# Fitting a minibinder to a sigma-70 family factor

The target, a sigma-70 family RNA polymerase sigma factor from Myxococcota, offers a helical surface where valines, leucines and isoleucines lie among arginines, lysines and glutamates. A binder has to cover the greasy side chains while leaving their charged neighbours with water or a suitable partner.

Target sequence: MLPSVVTEAENPERAQVERAQSGDREALGALLRQYGPGLYRSVLLPRLGSEAAAKDALSETYAKVVAKVHTFTWQDRGFYPWLRMVALRVALDHLRARKRLLVWSDEDVTREVERTETQTPLEQALSDHRDREAVKKRVEVALTKINPRYERAIRLRVLEEQPREAVAETLGVTPSTFDVLLHRAIQALKKQLEVRDG

Starting binder, 79 residues: MKKSSSKISSDELEFLLLDAYLRYILLGDDFEASIERIIKILSKKGQKEKAEKIKKLLEKYKSGEISILEFIEKAIKEA

The two are predicted to dock like this:
Amino acid sequence: MLPSVVTEAENPERAQVERAQSGDREALGALLRQYGPGLYRSVLLPRLGSEAAAKDALSETYAKVVAKVHTFTWQDRGFYPWLRMVALRVALDHLRARKRLLVWSDEDVTREVERTETQTPLEQALSDHRDREAVKKRVEVALTKINPRYERAIRLRVLEEQPREAVAETLGVTPSTFDVLLHRAIQALKKQLEVRDG
Amino acid sequence: MKKSSSKISSDELEFLLLDAYLRYILLGDDFEASIERIIKILSKKGQKEKAEKIKKLLEKYKSGEISILEFIEKAIKEA
Repeated sequence: MLPSVVTEAENPERAQVERAQSGDREALGALLRQYGPGLYRSVLLPRLGSEAAAKDALSETYAKVVAKVHTFTWQDRGFYPWLRMVALRVALDHLRARKRLLVWSDEDVTREVERTETQTPLEQALSDHRDREAVKKRVEVALTKINPRYERAIRLRVLEEQPREAVAETLGVTPSTFDVLLHRAIQALKKQLEVRDG
Repeated sequence: MKKSSSKISSDELEFLLLDAYLRYILLGDDFEASIERIIKILSKKGQKEKAEKIKKLLEKYKSGEISILEFIEKAIKEA
């Protein structure tokens, strides 16, 4: 269906979306069932890192779509880019709730969404996901192969985005000592990623 | 009385680059946006030569000339 262009004939998806906007809950449900697996695989799971978190975010995405679908304005690129925007904001809000050191502003989230809407979204998103998933597995394996204290430092500071001082406290070191520990952790991970399988 | 900005050390730059990489690979963050923020920081701290080198590497990555791993390796080497 996407990115197939049906502009010369009546667009069934547009009609379905317009029915959903008019309160047809079956039409909205069908749209969510159609697109939900893709949102899960390409937006939520890669960002949130666990099936439990991604499933929770998908449910939240569905709830927000129900609340907001009436604000959608049809564009030639279809309904999916808007759905993706809603899912991305949910994912980024979950990551922000982990007390990220680097704060995503509303402007940053909007800019991220606008950038992805200008591409051929489904084909590009599926290709990007596949490439990233292969590298992700390699990085996850590398994390398990370095000193466990280094792995923990990276996971807390980078992946969970906890502030430097909070991670230092959790690890039982001063912030200055944590800076040295984190540097060593990053060097260990870098060296591990340079090692070939064999 | 002290000058308010100091240069980013090689160690700090390496961390920022690997942080951007790990956030993209493991969390799906916008890698290009993260690198652009690093370039801006380098420029604000007067490290314009390093900023330009990383910007050129980013353009090669965006064009497909180099992979993300090649980008990271070369960008860290420029640090």

All structures and outcomes here come from computational prediction and may not match real binding. Each mutant is built from and compared with the parent, the best design up to that point.

## Y24W

Binder Tyr24, in the first helix, rests against target Arg132. Taken on its own, Y24W appears to disfavor binding. The mutant cannot be placed reliably on the target, so its contacts are unknown. The larger indole may fit poorly beside the arginine.

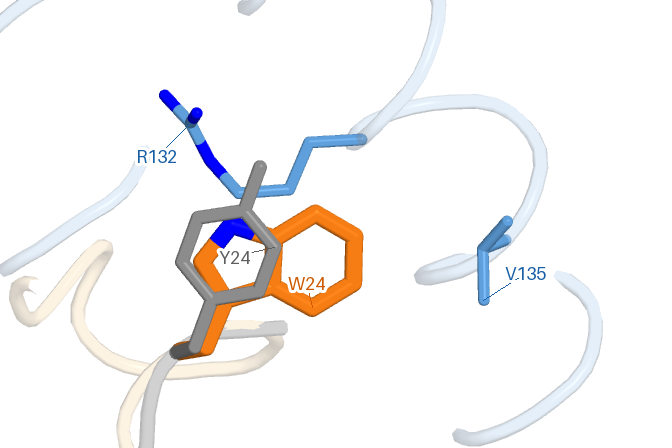
Y24W near target Arg132 and Val135, with the old side chain in gray, the new one in orange and target residues in blue. Dashes in these pictures mark polar contacts in a single prediction; the text counts only contacts that most of the models share.

## I25N

Binder Ile25 sits against target Val135, Lys136 and Val139. From the prediction, I25N likely diminishes binding greatly. No dependable binding mode emerges. The valines and the lysine's hydrocarbon stem probably offer an amide little in return for shedding its water.

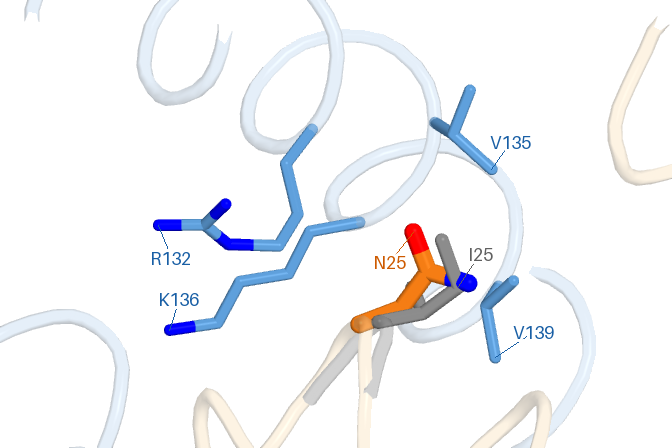
I25N beside target Val135, Lys136 and Val139.

## L27Q

Binder Leu27, at the end of the first helix, touches target Leu159. L27Q is expected to weaken the complex. The mutant's position is uncertain, but polar glutamine is plausibly a poorer partner for leucine.

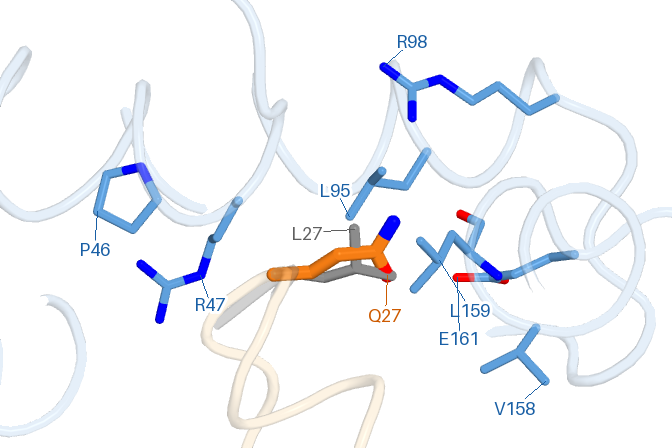
L27Q with target Pro46, Arg47 and Leu159.

## D19S

Binder Asp19 only grazes target Val158. Taken on its own, D19S appears to favor binding strongly, and this mutant becomes the parent.

Ser19 makes equally little contact. The binder shifts, bringing its Arg23 against target Leu159, while its Leu18 leaves target Ile186 and its Leu26 leaves target Lys136. The gain may come from removing a charge beside a nonpolar surface, though the contacts do not establish this.

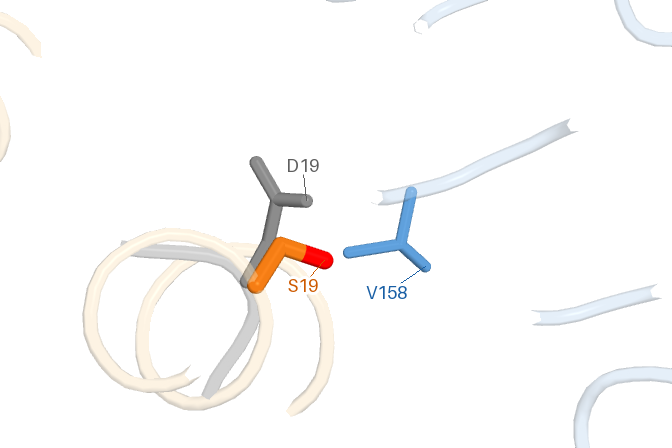
D19S next to target Val158.

## L26Y/D30A

Binder Leu26 lies against target Val139, Glu140 and Leu159, while Asp30, in the following loop, has no lasting contact. From the prediction, L26Y/D30A likely diminishes binding.

Tyr26 adds target Lys136 and Leu143 and hydrogen-bonds to Glu140, and Ala30 brushes target Thr116. As the binder moves, some packing is gained elsewhere, but its Arg23 loses target Leu159 and its Ile25 loses target Val139. Those losses may outweigh the gains, and neither substitution can be blamed alone.

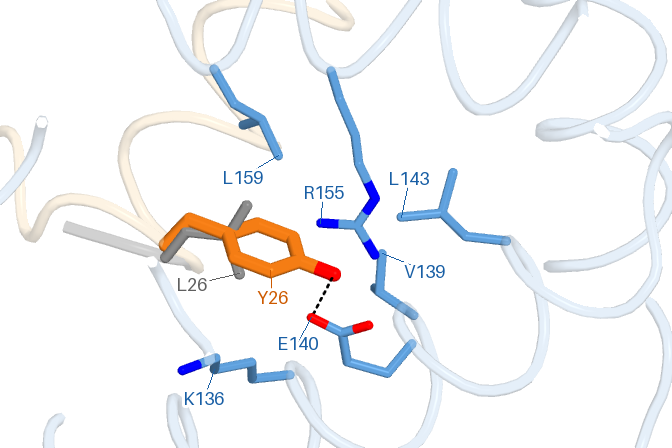
L26Y among target Lys136, Val139, Glu140, Leu143 and Leu159.

## L26R

The parent's Leu26 covers target Val139 and Leu159 and touches Glu140. L26R is expected to weaken the complex severely. No reliable placement results. Arginine could in principle pair with the glutamate, but this largely nonpolar spot probably cannot accommodate its charge.

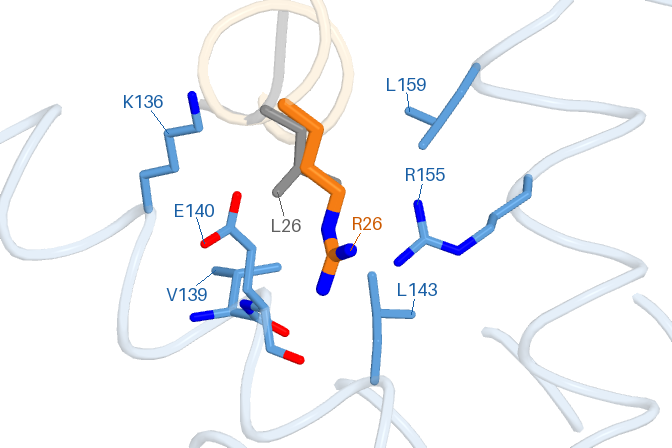
L26R near target Val139, Glu140 and Leu159.

## E12R/R23S

Binder Glu12 has no regular partner. Binder Arg23 hydrogen-bonds to the backbone of target Val158 and lies along Val158, Leu159 and Glu161. Taken as a pair, E12R/R23S appears to disfavor binding strongly.

Arg12 ends up near target Arg157, a like charge, and Ser23 hardly reaches Val158 or Leu159. Repulsion and the lost hydrogen bond could both contribute.

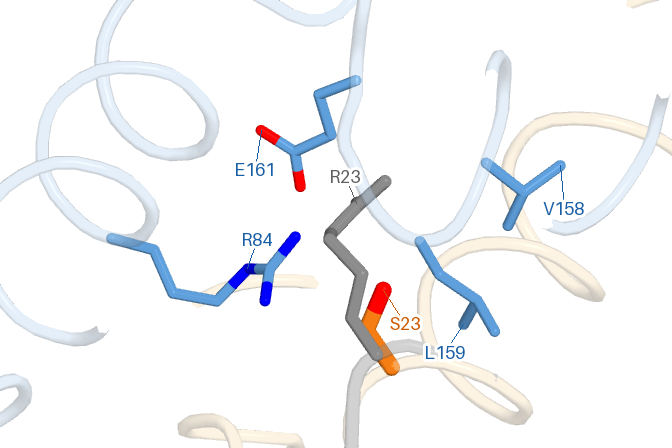
R23S with target Val158, Leu159 and Glu161.

## R23Y/D30E

Binder Arg23 again starts with its hydrogen bond to target Val158, and binder Asp30 with no stable contact. From the prediction, R23Y/D30E likely diminishes binding greatly. The mutant has no trustworthy bound arrangement. Losing the positive charge near target Glu161 is a plausible cause, but D30E may share the responsibility.

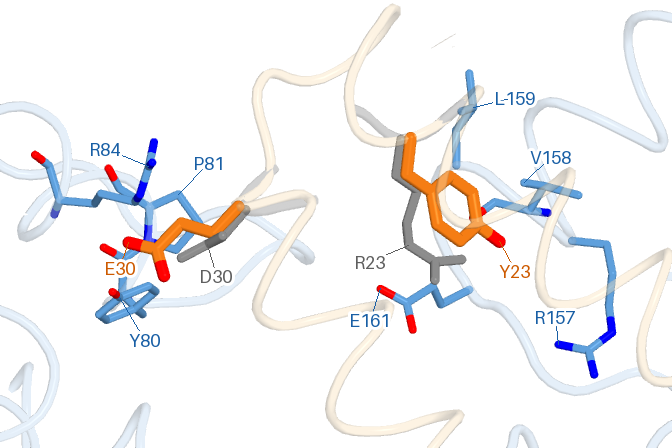
R23Y/D30E with target Arg84, Val158, Leu159 and Glu161.

## L22E

Binder Leu22 nestles against target Val158 and Leu189. L22E is expected to weaken the complex severely. The prediction cannot settle on a placement, probably because a carboxylate is costly to bury among hydrocarbon side chains.

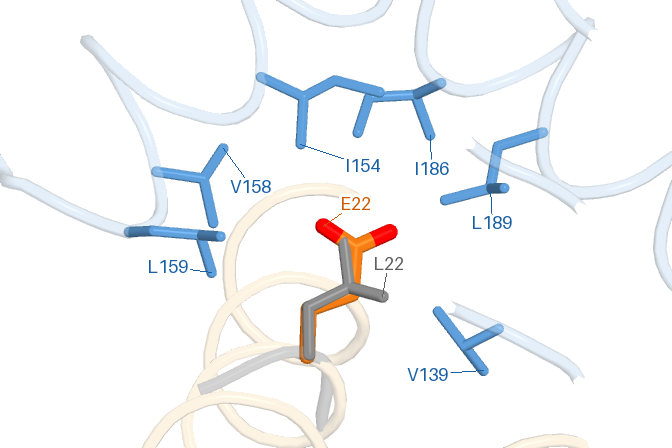
L22E among target Ile154, Val158 and Leu189.

## I25V/L26Y

Binder Ile25 contacts target Val135, Lys136 and Val139, and its backbone hydrogen-bonds to Arg132. Binder Leu26 meets target Val139, Glu140 and Leu159. Taken as a pair, I25V/L26Y appears to be roughly binding-neutral, and the parent stays.

Val25 gives up Val135. Tyr26 reaches target Lys136 and Leu143, hydrogen-bonds to Glu140 and, through its backbone, to target Arg77. Binder Leu18 and Tyr21 gain packing, while binder Arg23 and Leu27 lose Leu159. These changes may cancel, and they suggest that tyrosine can be tolerated at position 26.

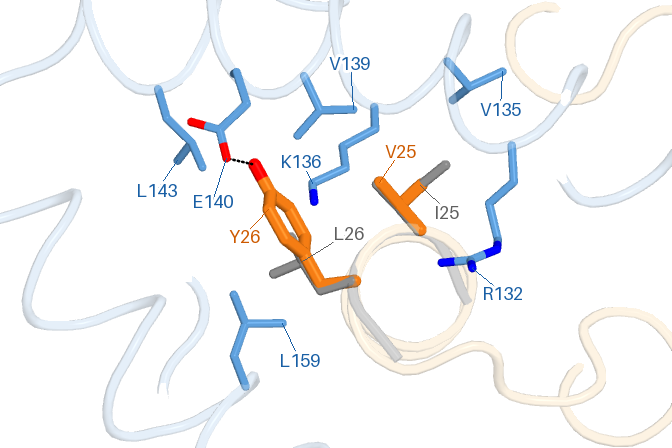
I25V/L26Y against target Val135, Lys136, Val139 and Glu140.

## I76F

Binder Ile76, in the fourth helix, makes no consistent contact with the target. From the prediction, I76F likely enhances binding, and it joins D19S in the parent.

Phe76 lies against target Lys190, presumably because the ring can reach the lysine's hydrocarbon stem. The binder also resettles: Asp11 hydrogen-bonds to target His183, Phe15 meets target Arg157 and Leu18 regains target Ile186, although Arg23 loses its packing on target Leu159.

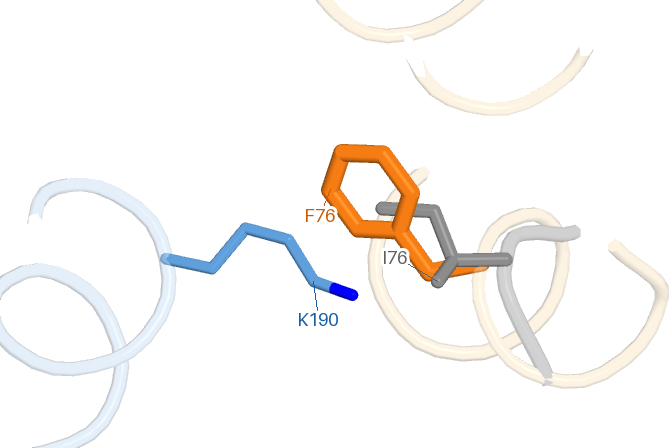
I76F beside target Lys190.

## L27Y

Binder Leu27 still leans on target Leu159. L27Y is expected to weaken the complex. Tyr27 keeps that contact, but the binder shifts and its Leu22 loses target Val158. Together with the glutamine result, this suggests a preference for a moderately sized nonpolar side chain.

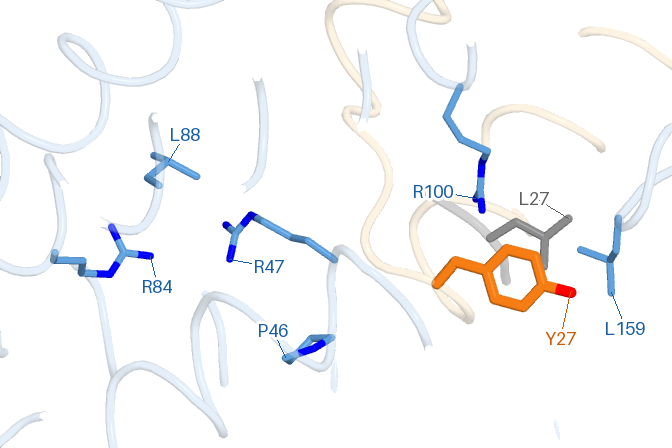
L27Y with target Pro46, Arg47 and Leu159.

## R23F/F76N

Binder Arg23 now hydrogen-bonds to the backbone at target Val158 and Leu159 and forms a salt bridge with Glu161, despite the nearby positive charge of target Arg84. Binder Phe76 covers target Lys190. Taken as a pair, R23F/F76N appears to disfavor binding strongly.

Phe23 touches Arg84, Leu159 and Glu161 but cannot supply the polar bonds, and Asn76 only skims Lys190. Both losses probably matter, and new contacts around the binder's first loop do not seem to compensate.

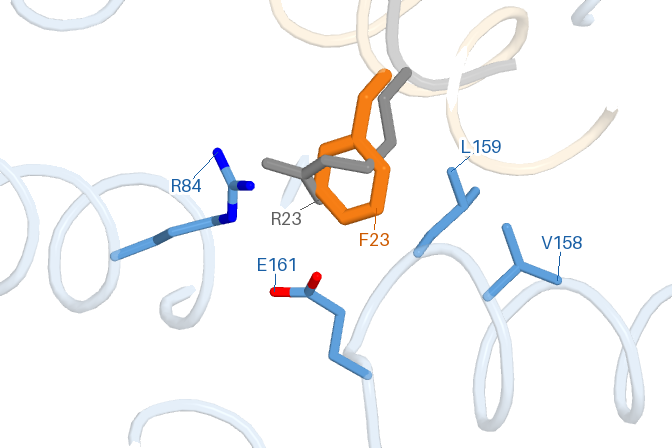
R23F near target Arg84, Val158, Leu159 and Glu161.

## S19V

Binder Ser19 makes only glancing contact with target Val158. From the prediction, S19V likely diminishes binding greatly.

Val19 does pack against Val158, but binder Phe15 loses target Arg157 and Val158, and binder Asp11 loses its hydrogen bond to target His183. The branched side chain may wedge the helix away. Since serine also outperforms aspartate, this position seems to need something small.

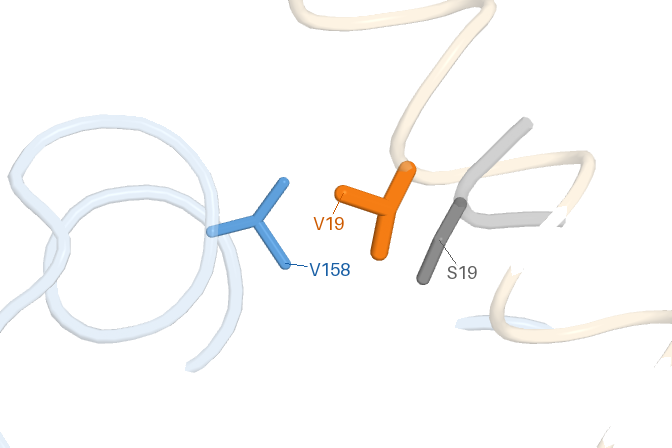
S19V next to target Val158.

## E14W

Binder Glu14 hydrogen-bonds to target Gln187 and forms a salt bridge with Lys190. E14W is expected to weaken the complex severely.

Trp14 lies against target Ile186 and Lys190, but both polar links disappear, and binder Phe76 loses its hold on the lysine. Nonpolar bulk seems a poor exchange for a well-paired charge.

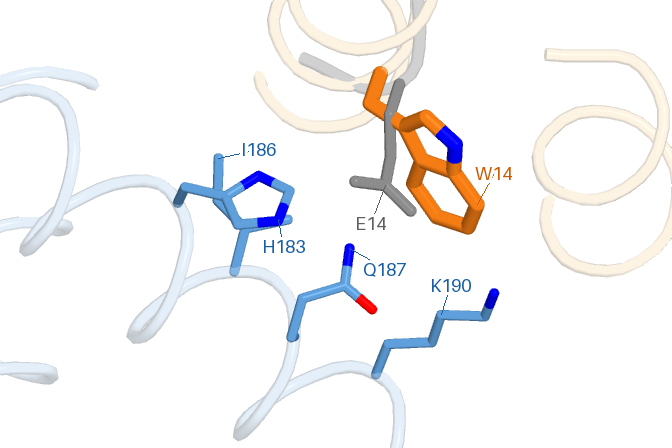
E14W among target Ile186, Gln187 and Lys190.

## L22N

Binder Leu22 remains in contact with target Val158 and Leu189. Taken on its own, L22N appears to disfavor binding strongly. As with glutamate, no convincing placement emerges. Asparagine is neutral, so polarity itself, along with the loss of leucine's shape, is the likely problem.

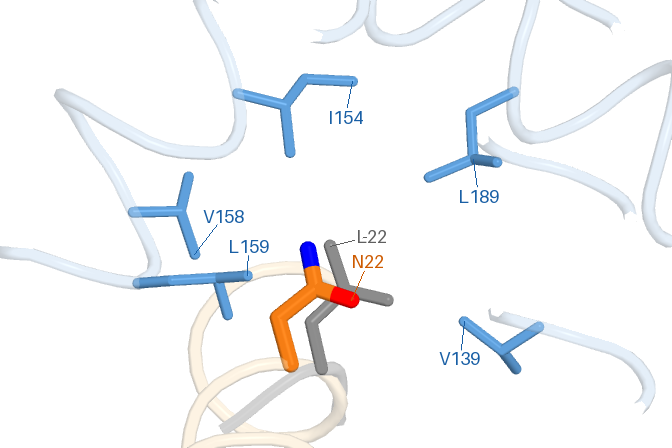
L22N among target Ile154, Val158 and Leu189.

## E14D/E73L

Binder Glu14 pairs with target Gln187 and Lys190, while Glu73, in the binder's fourth helix, has no steady partner. From the prediction, E14D/E73L likely enhances binding, and both substitutions are kept.

Asp14 preserves the hydrogen bond and salt bridge. Leu73 settles against target Leu193 and Glu194, and binder Leu69 moves from target Val135 to Arg138. Added nonpolar contact and the removal of an acid near Glu194 could explain the gain, but neither substitution is tested alone.

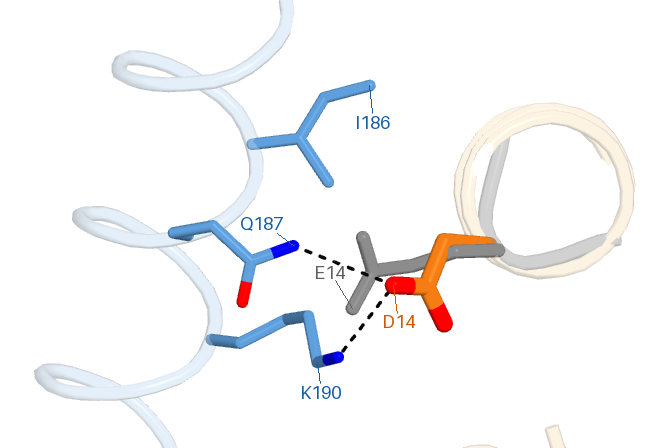
E14D with target Ile186, Gln187 and Lys190.

## The resulting design

The best design overall carries E14D/D19S/E73L/I76F. It is predicted to bind far better than the starting binder, with a confidently modelled interface.

Final sequence: MKKSSSKISSDELDFLLLSAYLRYILLGDDFEASIERIIKILSKKGQKEKAEKIKKLLEKYKSGEISILEFILKAFKEA

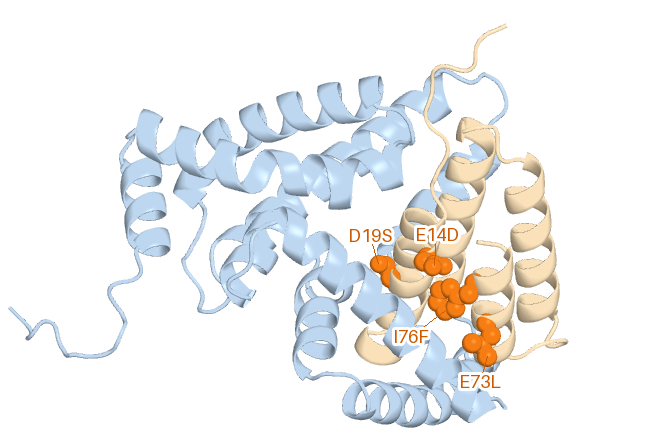
The final complex, with the target in pale blue, the binder in pale orange and the substituted side chains as orange spheres.

## What this target wants

The predictions favor a nonpolar face on the binder's first helix. Phe15, Leu18, Tyr21, Leu22, Ile25, Leu26 and Leu27 cover the target surface around Val139, Val158, Leu159, Ile186 and Leu189. The polar or charged replacements tried at binder positions 22, 25 and 27, and arginine at 26, all lower predicted binding.

At the margins, they favor matched polar groups: an acid at binder position 14 for target Gln187 and Lys190, and probably arginine at 23 for target Glu161 and the Val158 backbone, although Arg23 is only ever replaced alongside another substitution. Small serine does best at binder position 19. The fourth helix extends the interface with Phe76 on target Lys190 and, less certainly as a source of gain, Leu73 on target Leu193.

Extra bulk is the other thing to avoid. Tryptophan at binder position 14 or 24, valine at 19 and tyrosine at 27 are all predicted to hurt, and a new contact seems worth little if it dislodges those already in place.